Mutating a minibinder against an Actinomycetota thioesterase

The target is a thioesterase from Actinomycetota, possibly a single domain of it: MSIEPPTDRSAYDFSHRIRVRFAETDAMGIVHHSRYLPYLEEARVEYLRHIGHPYHEIRAEGVDMAVLEAGVQYRQPLKFDDLVDVHVAMGPITRATFQMVYLLTVGEIVHSTGITVHGAVTPEGRPTRLPAWLRGFSNEAPGT

The starting design is a minibinder of 69 residues: MLELLERYRDADGDYVLRYRDLDGDGSPDLIVIVRPMPDGSEIYIYRGMEEAFYEEVRDDVDAFIAENN

The two are predicted to dock like this:
């Protein structure tokens, strides 16, 4: 997996804001590490919408984008009522997988970085080709 | 439902937990890796797991780390 997402916000071309809700925090008001991945998912869905490929249309064409791997580096905790900017960028694209990178900030403070690795699957869970619009990006991806 | 198959610390000091999805048929093993970093941060890596499983493994992960501190 790509090991270290950038911590410089200029490396990211999209941002989605999420407010941490009480239900997402423990008794100390802190978001547990297992709760970060839904934040990444929400931002990923909005990113796909922003670039013109809303996820429901991808699924309607018979493709799910399965999460093969997800990683989060926790630097500072998120807490109740934080306004979190989840910065998103497309990472490396291969023939069968693509990665997305994430930077979570509150104001100008870096709280976490994230990465997800995706494969294309059919509704039955079988591997399939990446959507054509993703493969079009591969001419500019590392290793092509 | 997940079945914990093994847990160990590897040579790099990572905590590794491996699971089998009991509802899956021939599914690959699911893996959680927690890597402590020199600056005090931690990297959590979930491999092969659906989001719904993240909460299910939470207590195992926390317990394993606590036992080794």
């Amino acid at each position: 997996m790509s090991i270290e997402p950038p911590t410089d916000r200029s490396a990211y071309d999209f941002s989605h804001r999420i407010r941490v809700r009480f239900a997402e925090t423990d008794a100390m008001g802190i978001v547990h590490h297992s709760r970060y991945l839904p934040y990444l998912e929400e931002a990923r869905v909005e990113y796909l919408r922003h670039i013109g490929h809303p996820y429901h249309e991808i699924r309607a064409e018979g493709v799910d984008m399965a999460v093969l791997e997800a990683g989060v580096q926790y630097r500072q905790p998120l807490k109740f009522d934080d306004l979190v900017d989840v910065h998103v960028a497309m990472g490396p694209i291969t023939r069968a997988t693509f990665q997305m990178v994430y930077l979570l900030t509150v104001g100008e403070i870096v709280h976490s970085t994230g990465i997800t690795v995706h494969g294309a699957v059919t509704p039955e869970g079988r591997p399939t080709r990446l959507p054509a619009w993703l493969r079009g990006f591969s001419n500019e991806a590392p290793g092509t | 439902m997940l079945e914990l198959l093994e847990r160990y610390r590897d040579a790099d000091g990572d905590y590794v937990l491996r699971y089998r999805d009991l509802d899956g048929d021939g599914s690959p093993d699911l893996i959680v890796i927690v890597r402590p970093m020199p600056d005090g941060s931690e990297i959590y890596i979930y491999r092969g797991m659906e989001e719904a499983f993240y909460e299910e493994v939470r207590d195992d992960v926390d317990a394993f780390i606590a036992e080794n501190n």

All structures and effects described here are computed predictions, plausible but unconfirmed by experiment.

The first mutant, Asp39Asn/Ser41Lys, is predicted to impair binding severely relative to the starting design, which serves as the baseline. Before mutation, binder Ser41, on the fourth strand, hydrogen bonds to target Gln73 and rests against target Arg75, which binder Asp39 grazes from the preceding loop. The mutant cannot be placed reliably on the target. Removing a negative charge and adding a positive one near an arginine is a plausible cause.

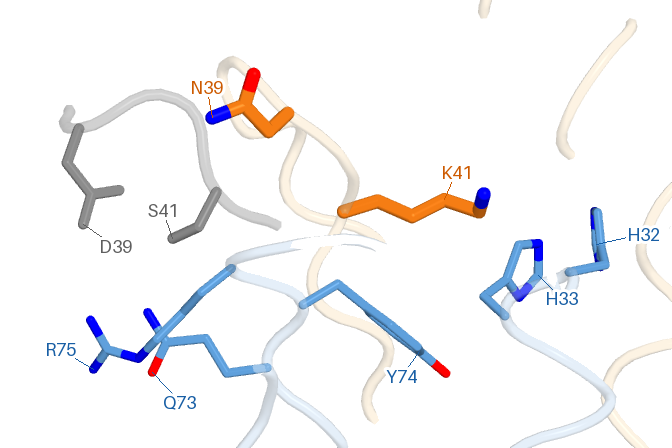
Ser41Lys and Asp39Asn overlaid on the baseline pose, with old side chains gray, new ones orange and target residues, including Gln73 and Arg75, blue. In every panel, a dashed line is a polar contact in that particular model; the discussion ignores those that don't recur across predictions.

With Tyr44Gln/Arg47Asn, computed binding goes down sharply. On the baseline's fourth strand, Tyr44 lies against target His33 and Tyr74 and pairs its backbone with target Val72, while Arg47 forms a salt bridge with target Glu69. The mutant has no dependable binding mode, perhaps because the amides replace neither the ring nor the charge.

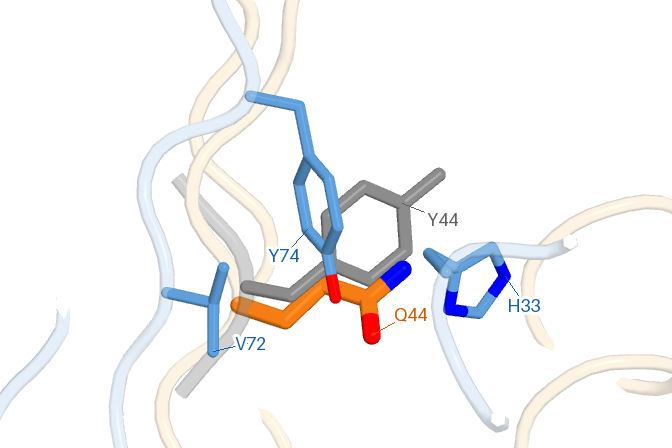
Tyr44Gln overlaid on the baseline pose, with target His33, Val72 and Tyr74.

Asp39Tyr/Ser41Ile/Glu42Val/Ile43Val ranks far lower, and its position on the target is uncertain. In the baseline, Glu42 makes a backbone hydrogen bond with target Tyr74, and Ile43 leans on target Gln73. Valine and isoleucine generally suit strands, but an isoleucine side chain cannot reproduce the hydrogen bond of binder Ser41. That loss may contribute, although no single mutation can be blamed.

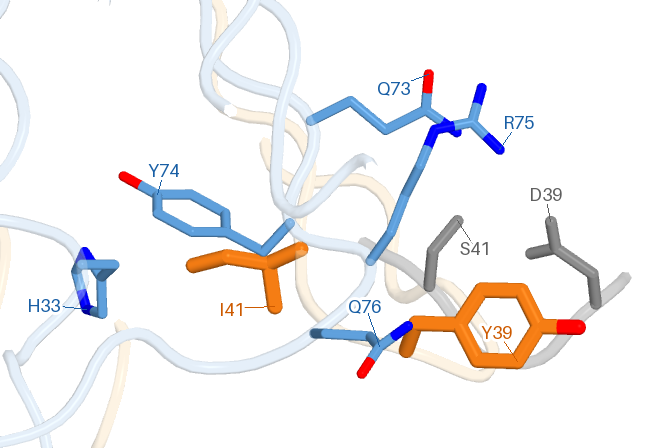
Ser41Ile and Asp39Tyr overlaid on the baseline pose, near target Gln73, Tyr74 and Arg75.

Predicted binding is weaker for Ser41Trp/Gly48Met. The binder shifts, and Trp41 takes over the backbone bond to target Tyr74 from binder Glu42, which now engages target Gln73, as does binder Met37. In the loop after the strand, Met48 keeps glycine's backbone bond to target Leu68 and reaches target Leu37. However, binder Ile43 leaves target Gln73 and binder Tyr44 leaves target His33, so the new contacts apparently do not repay the rearrangement.

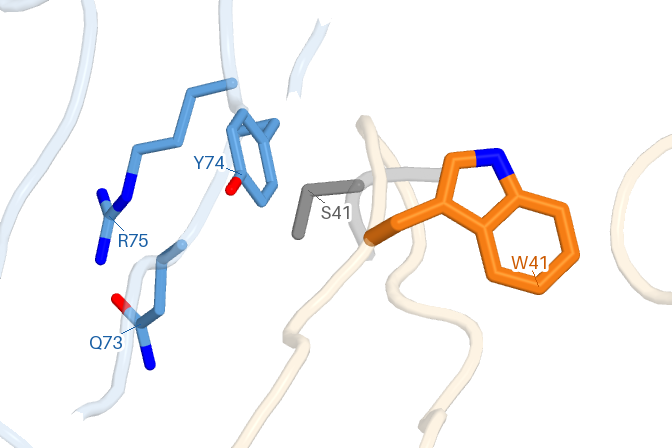
Ser41Trp with target Gln73, Tyr74 and Arg75.

Arg47Lys/Glu51Trp is predicted to be deleterious. Binder Glu51, a loop residue, touches target Pro38 and sits near the like charge of target Glu41, whereas tryptophan settles against target Leu37, Val67 and Ala70. Binder Lys47 still touches target Glu69, but the salt bridge is gone. On the binder's helix, Asp62 gains a hydrogen bond to target His33, and Arg58 approaches the like charge of target Arg35. The electrostatic costs may outweigh the added packing.

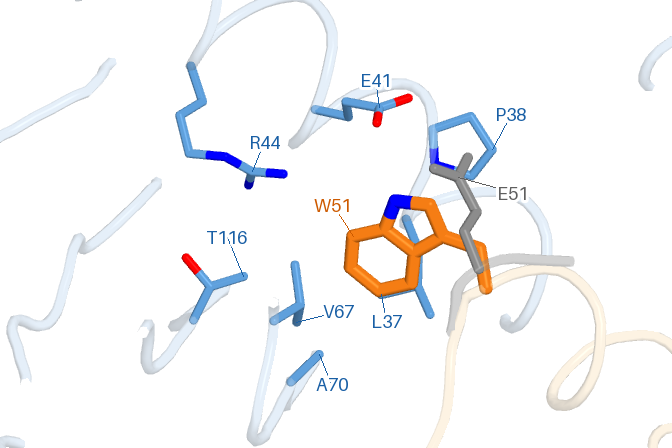
Glu51Trp with target Leu37, Pro38, Glu41, Val67 and Ala70.

Computed binding goes down for Glu42Met/Gly48Lys/Asp62Asn. Binder positions 42 and 48 retain their backbone bonds to target Tyr74 and Leu68. The visible loss is on the helix, where Asp62 hydrogen bonds to target His32 but asparagine only brushes it. A carboxylate may be the better partner for this histidine, though that mutation is not tested alone.

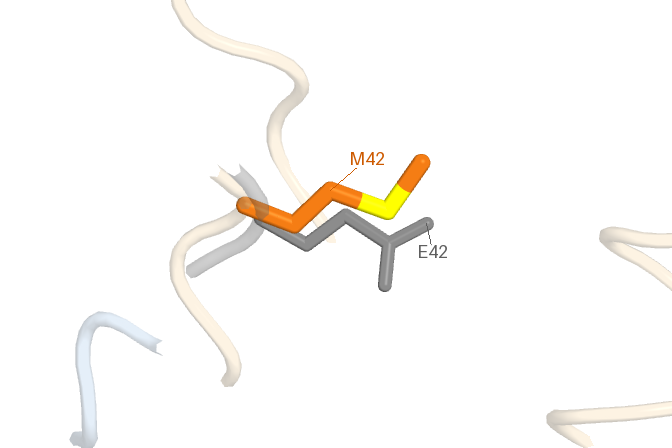
Glu42Met, with no target residue close enough to be drawn.

Glu42Asp/Arg47Val/Met49Tyr/Arg58Tyr is predicted to impair binding greatly. It removes the arginine that pairs with target Glu69, along with binder Arg58, which lies against target His32 and hydrogen bonds to it. Binder Met49 has only a marginal contact with target Val67 to lose. No trustworthy complex emerges, and the missing salt bridge and aspartate's poor fit to strands are both possible reasons.

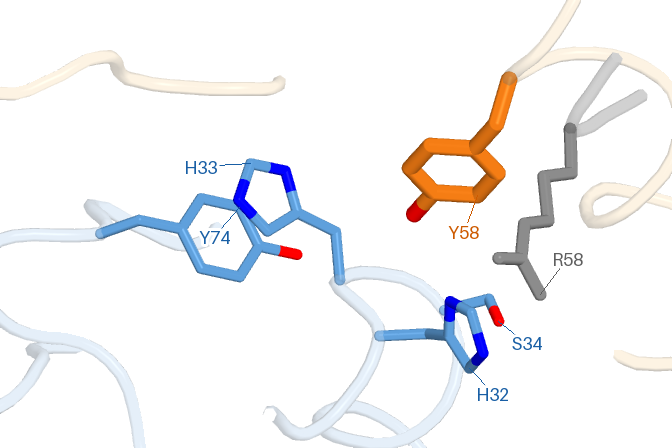
Arg58Tyr with target His32, His33, Ser34 and Tyr74.

For Ser41Gln/Glu51Lys, predicted binding is much weaker, with no well-defined placement. Lysine at binder position 51 should in principle relieve repulsion from target Glu41. Suspicion therefore leans toward the longer side chain at binder position 41, which may not fit where serine meets target Gln73 and Arg75.

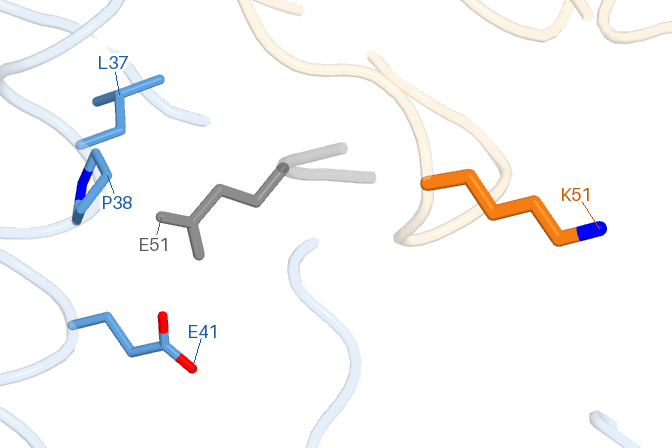
Glu51Lys overlaid on the baseline pose, with target Leu37, Pro38 and Glu41.

Asp25Pro/Arg58Ala is predicted to improve binding, and both mutations enter the baseline. Alanine gives up arginine's hydrogen bond to target His32 and only skims target His32, His33 and Ser34, while binder Asp62 gains a hydrogen bond to target His33. Alanine favors helices, and removing a bulky cation may let this one sit more comfortably. Binder position 25 has no lasting target contact before or after, but proline could help by stiffening its loop, so the credit cannot be assigned.

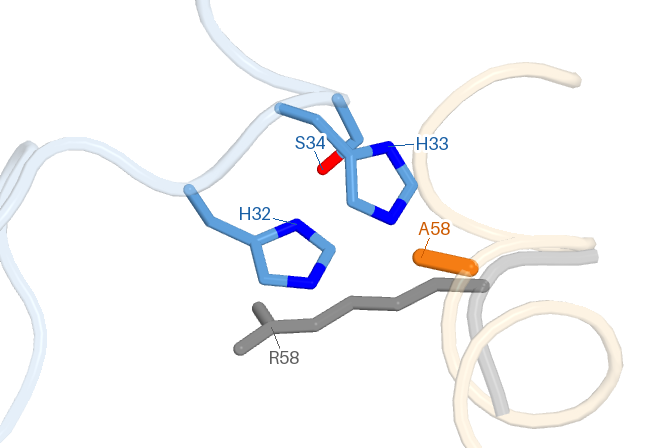
Arg58Ala with target His32, His33 and Ser34.

Asp39Lys/Ser41Asn/Tyr44Asn ranks far below the new baseline. In that baseline, Asp39 forms a salt bridge with target Arg75, which lysine would be expected to repel. The mutant also replaces the serine that bonds to target Gln73 and strips away the ring that lies against target His33 and Tyr74. Any of these could explain why it finds no convincing position.

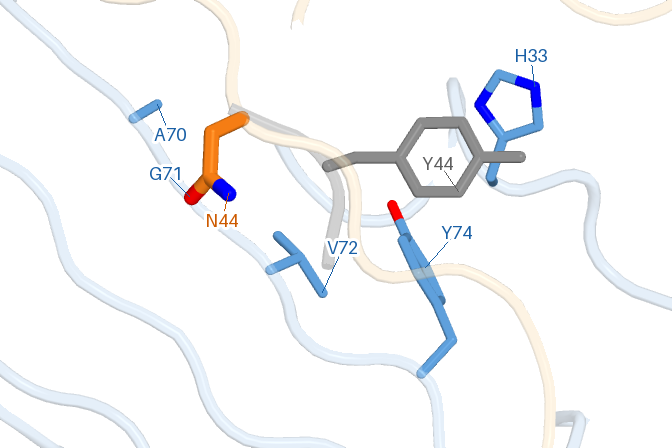
Tyr44Asn overlaid on the baseline pose, with target His33, Val72 and Tyr74.

Ala11Asp/Tyr44Phe/Phe53Asp is predicted to be roughly neutral and is not carried forward. Binder positions 11 and 53 make no persistent target contact in either form. Phe44 preserves tyrosine's contacts with target His33 and Tyr74 and its backbone bond to target Val72, suggesting that the ring matters here and the hydroxyl is dispensable.

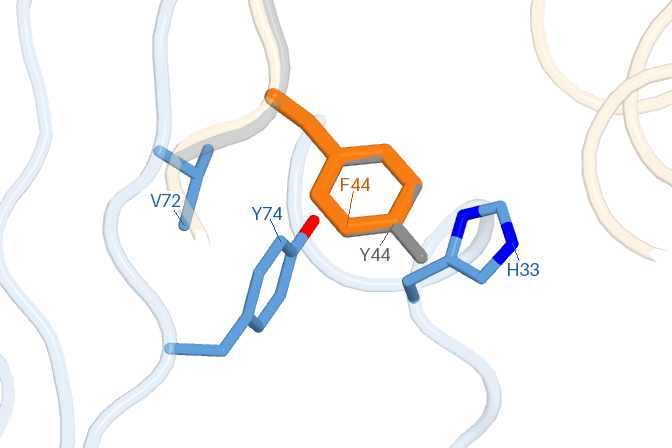
Tyr44Phe with target His33, Val72 and Tyr74.

With Met49Pro/Glu51Lys/Asp59Ala/Val61Ile, computed binding goes up, and this mutant becomes the baseline. On the binder's helix, the larger Ile61 rests against target His33, which valine hardly reaches. Lys51 has no stable partner, but the repulsion between the old glutamate and target Glu41 is gone. Pro49 grazes target Val67 as methionine does, and position 59 stays out of the interface. Better packing and charge relief are both plausible contributors. Since Lys51 is tolerated here, Ser41Gln looks the likelier liability in the earlier Ser41Gln/Glu51Lys mutant.

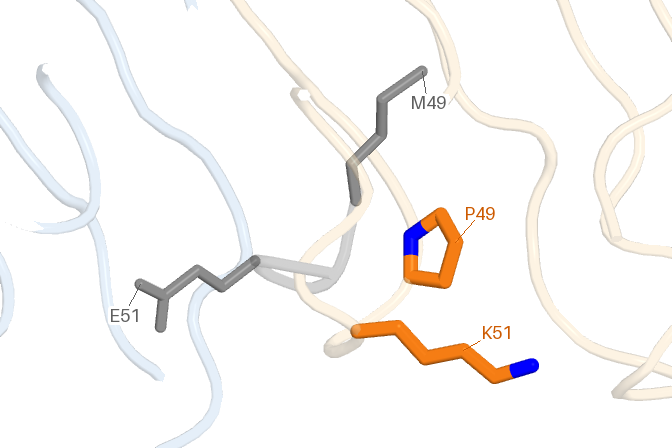
Glu51Lys and Met49Pro, with the old binder overlaid on the new pose and no target residue near enough to be drawn.

Glu42Met/Val57Thr ranks lower. Binder Met42 keeps the backbone bond to target Tyr74, and helix position 57 has no regular target contact as either residue, so the contacts do not explain the result. Both mutants containing Glu42Met lose ground, but neither isolates it.

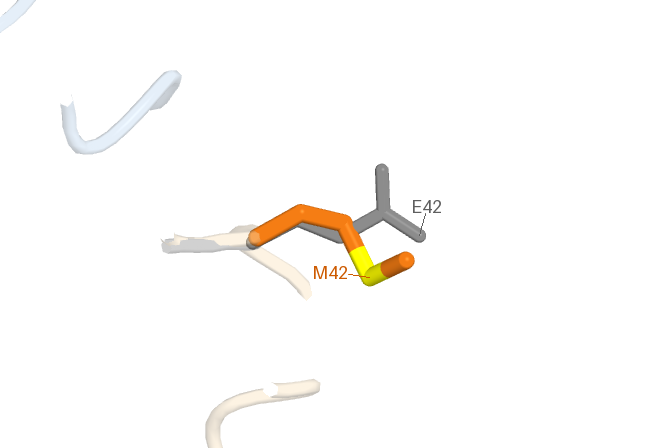
Glu42Met, with no target residue within drawing distance.

Predicted binding is stronger for Leu30Pro/Gly48Asn/Glu50Lys, and all three loop mutations join the baseline. Binder Asn48 keeps the backbone bond to target Leu68, Lys50 drops glutamate's faint contact with target Val67, and position 30 remains off the interface. Binder Pro49 now nestles against target Val67, while binder Tyr46 loses contact with target Leu37. The loop after the strand may take a more favorable shape, though the responsible mutation is unclear.

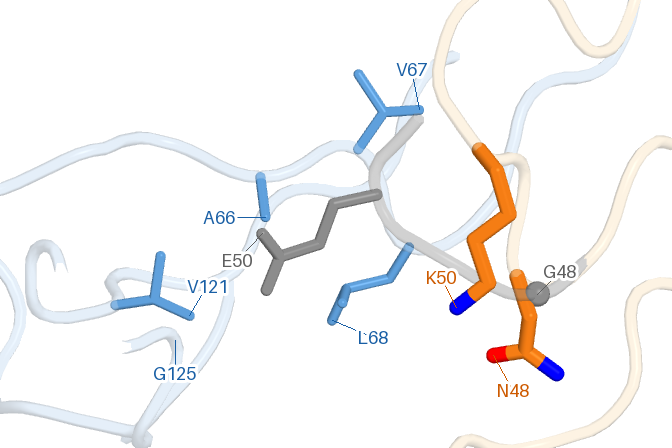
Gly48Asn and Glu50Lys with target Ala66, Val67 and Leu68.

Ser41Arg/Glu42Arg/Tyr46Arg/Ala58Ser is predicted to be strongly deleterious, leaving no credible bound arrangement. In the baseline, Ser41 touches target Arg75, Glu42 and Tyr46 pair their backbones with target Tyr74 and Ala70, and Ala58 only skirts the target. Three new arginines on one strand may repel each other and target Arg75, disrupting that pairing.

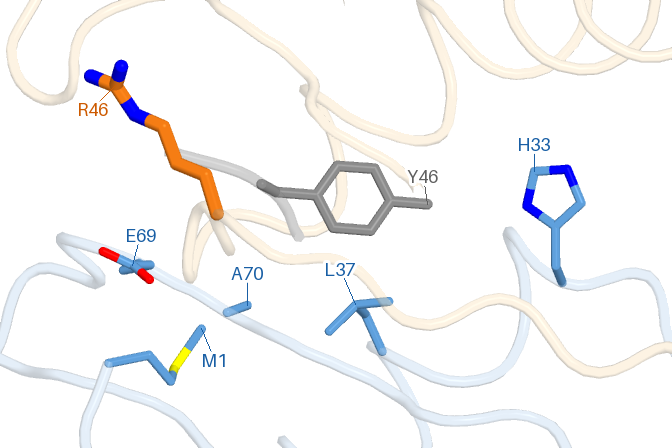
Tyr46Arg overlaid on the baseline pose, with target His33, Leu37, Glu69 and Ala70.

Glu42Lys/Ile43Leu/Arg47Glu/Pro49Ile lowers computed binding. Binder Lys42 and Leu43 preserve the contacts with target Tyr74 and Gln73, but Glu47 turns the salt bridge with target Glu69 into a meeting of like charges. Binder Ile49 loses proline's packing against target Val67 and Leu68, and binder Ile45 parts from target Met1. In exchange, binder Tyr46 lies against target Leu37 and Ala70, and binder Lys51 forms a salt bridge with target Glu41. The charge reversal and lost packing probably outweigh these gains.

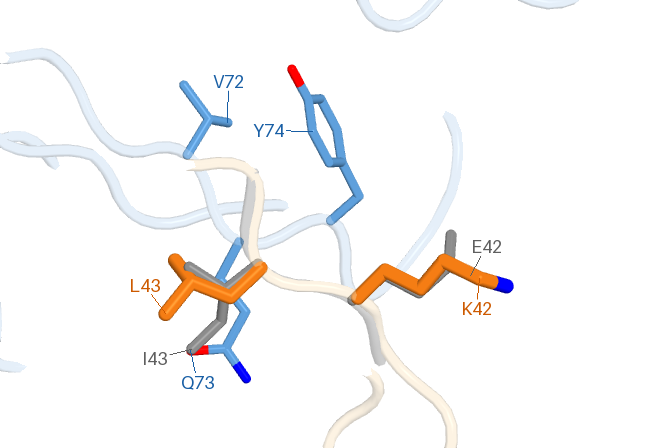
Glu42Lys and Ile43Leu with target Val72, Gln73 and Tyr74.

The best design overall carries Asp25Pro/Leu30Pro/Gly48Asn/Met49Pro/Glu50Lys/Glu51Lys/Arg58Ala/Asp59Ala/Val61Ile. It ranks far higher than the starting design, and its interface is predicted with confidence.

Its sequence is: MLELLERYRDADGDYVLRYRDLDGPGSPDPIVIVRPMPDGSEIYIYRNPKKAFYEEVAADIDAFIAENN

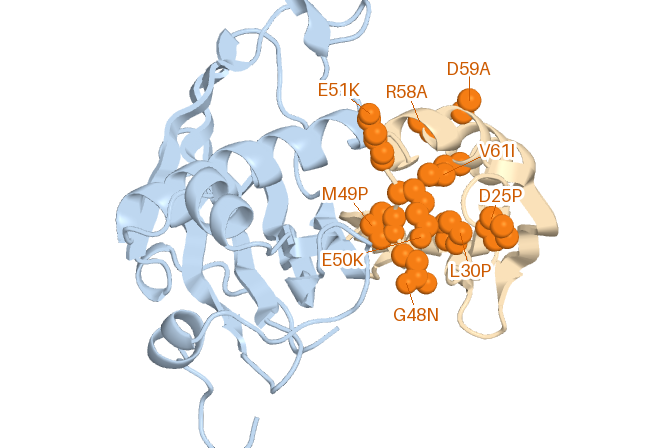
The whole final complex, with the target pale blue, the binder pale orange and side chains that differ from the start as orange spheres.

The predictions favor a binder that lays a strand alongside the target's, with binder positions 42, 44, 46 and 48 making backbone hydrogen bonds to target Tyr74, Val72, Ala70 and Leu68. Around this pairing they favor an acidic residue at 39 for target Arg75, a small hydrogen-bonding serine at 41 for target Gln73, an aromatic ring at 44 for target His33 and Tyr74, and arginine at 47 for target Glu69. Binder Ile43 adds packing against target Gln73, Ile45 against target Met1 and Glu69, and Pro49 against target Val67 and Leu68.

On the binder's helix, the favored arrangement has a small residue at 58, a hydrophobic side chain at 61 large enough to reach target His33, and aspartate at 62 bonding to target His32 and His33. Binder Tyr54 covers target Leu37 and Glu55 pairs with target Arg35, though neither is tested by mutation.

The predictions disfavor positive charge near target Arg75, negative charge facing target Glu69 and perhaps target Glu41, larger residues at binder position 41, and amides in place of the ring at 44. Every mutant combines several mutations, so each of these preferences is an inference. Taken together, they favor keeping the strand's side chains and refining the loops and helix around it.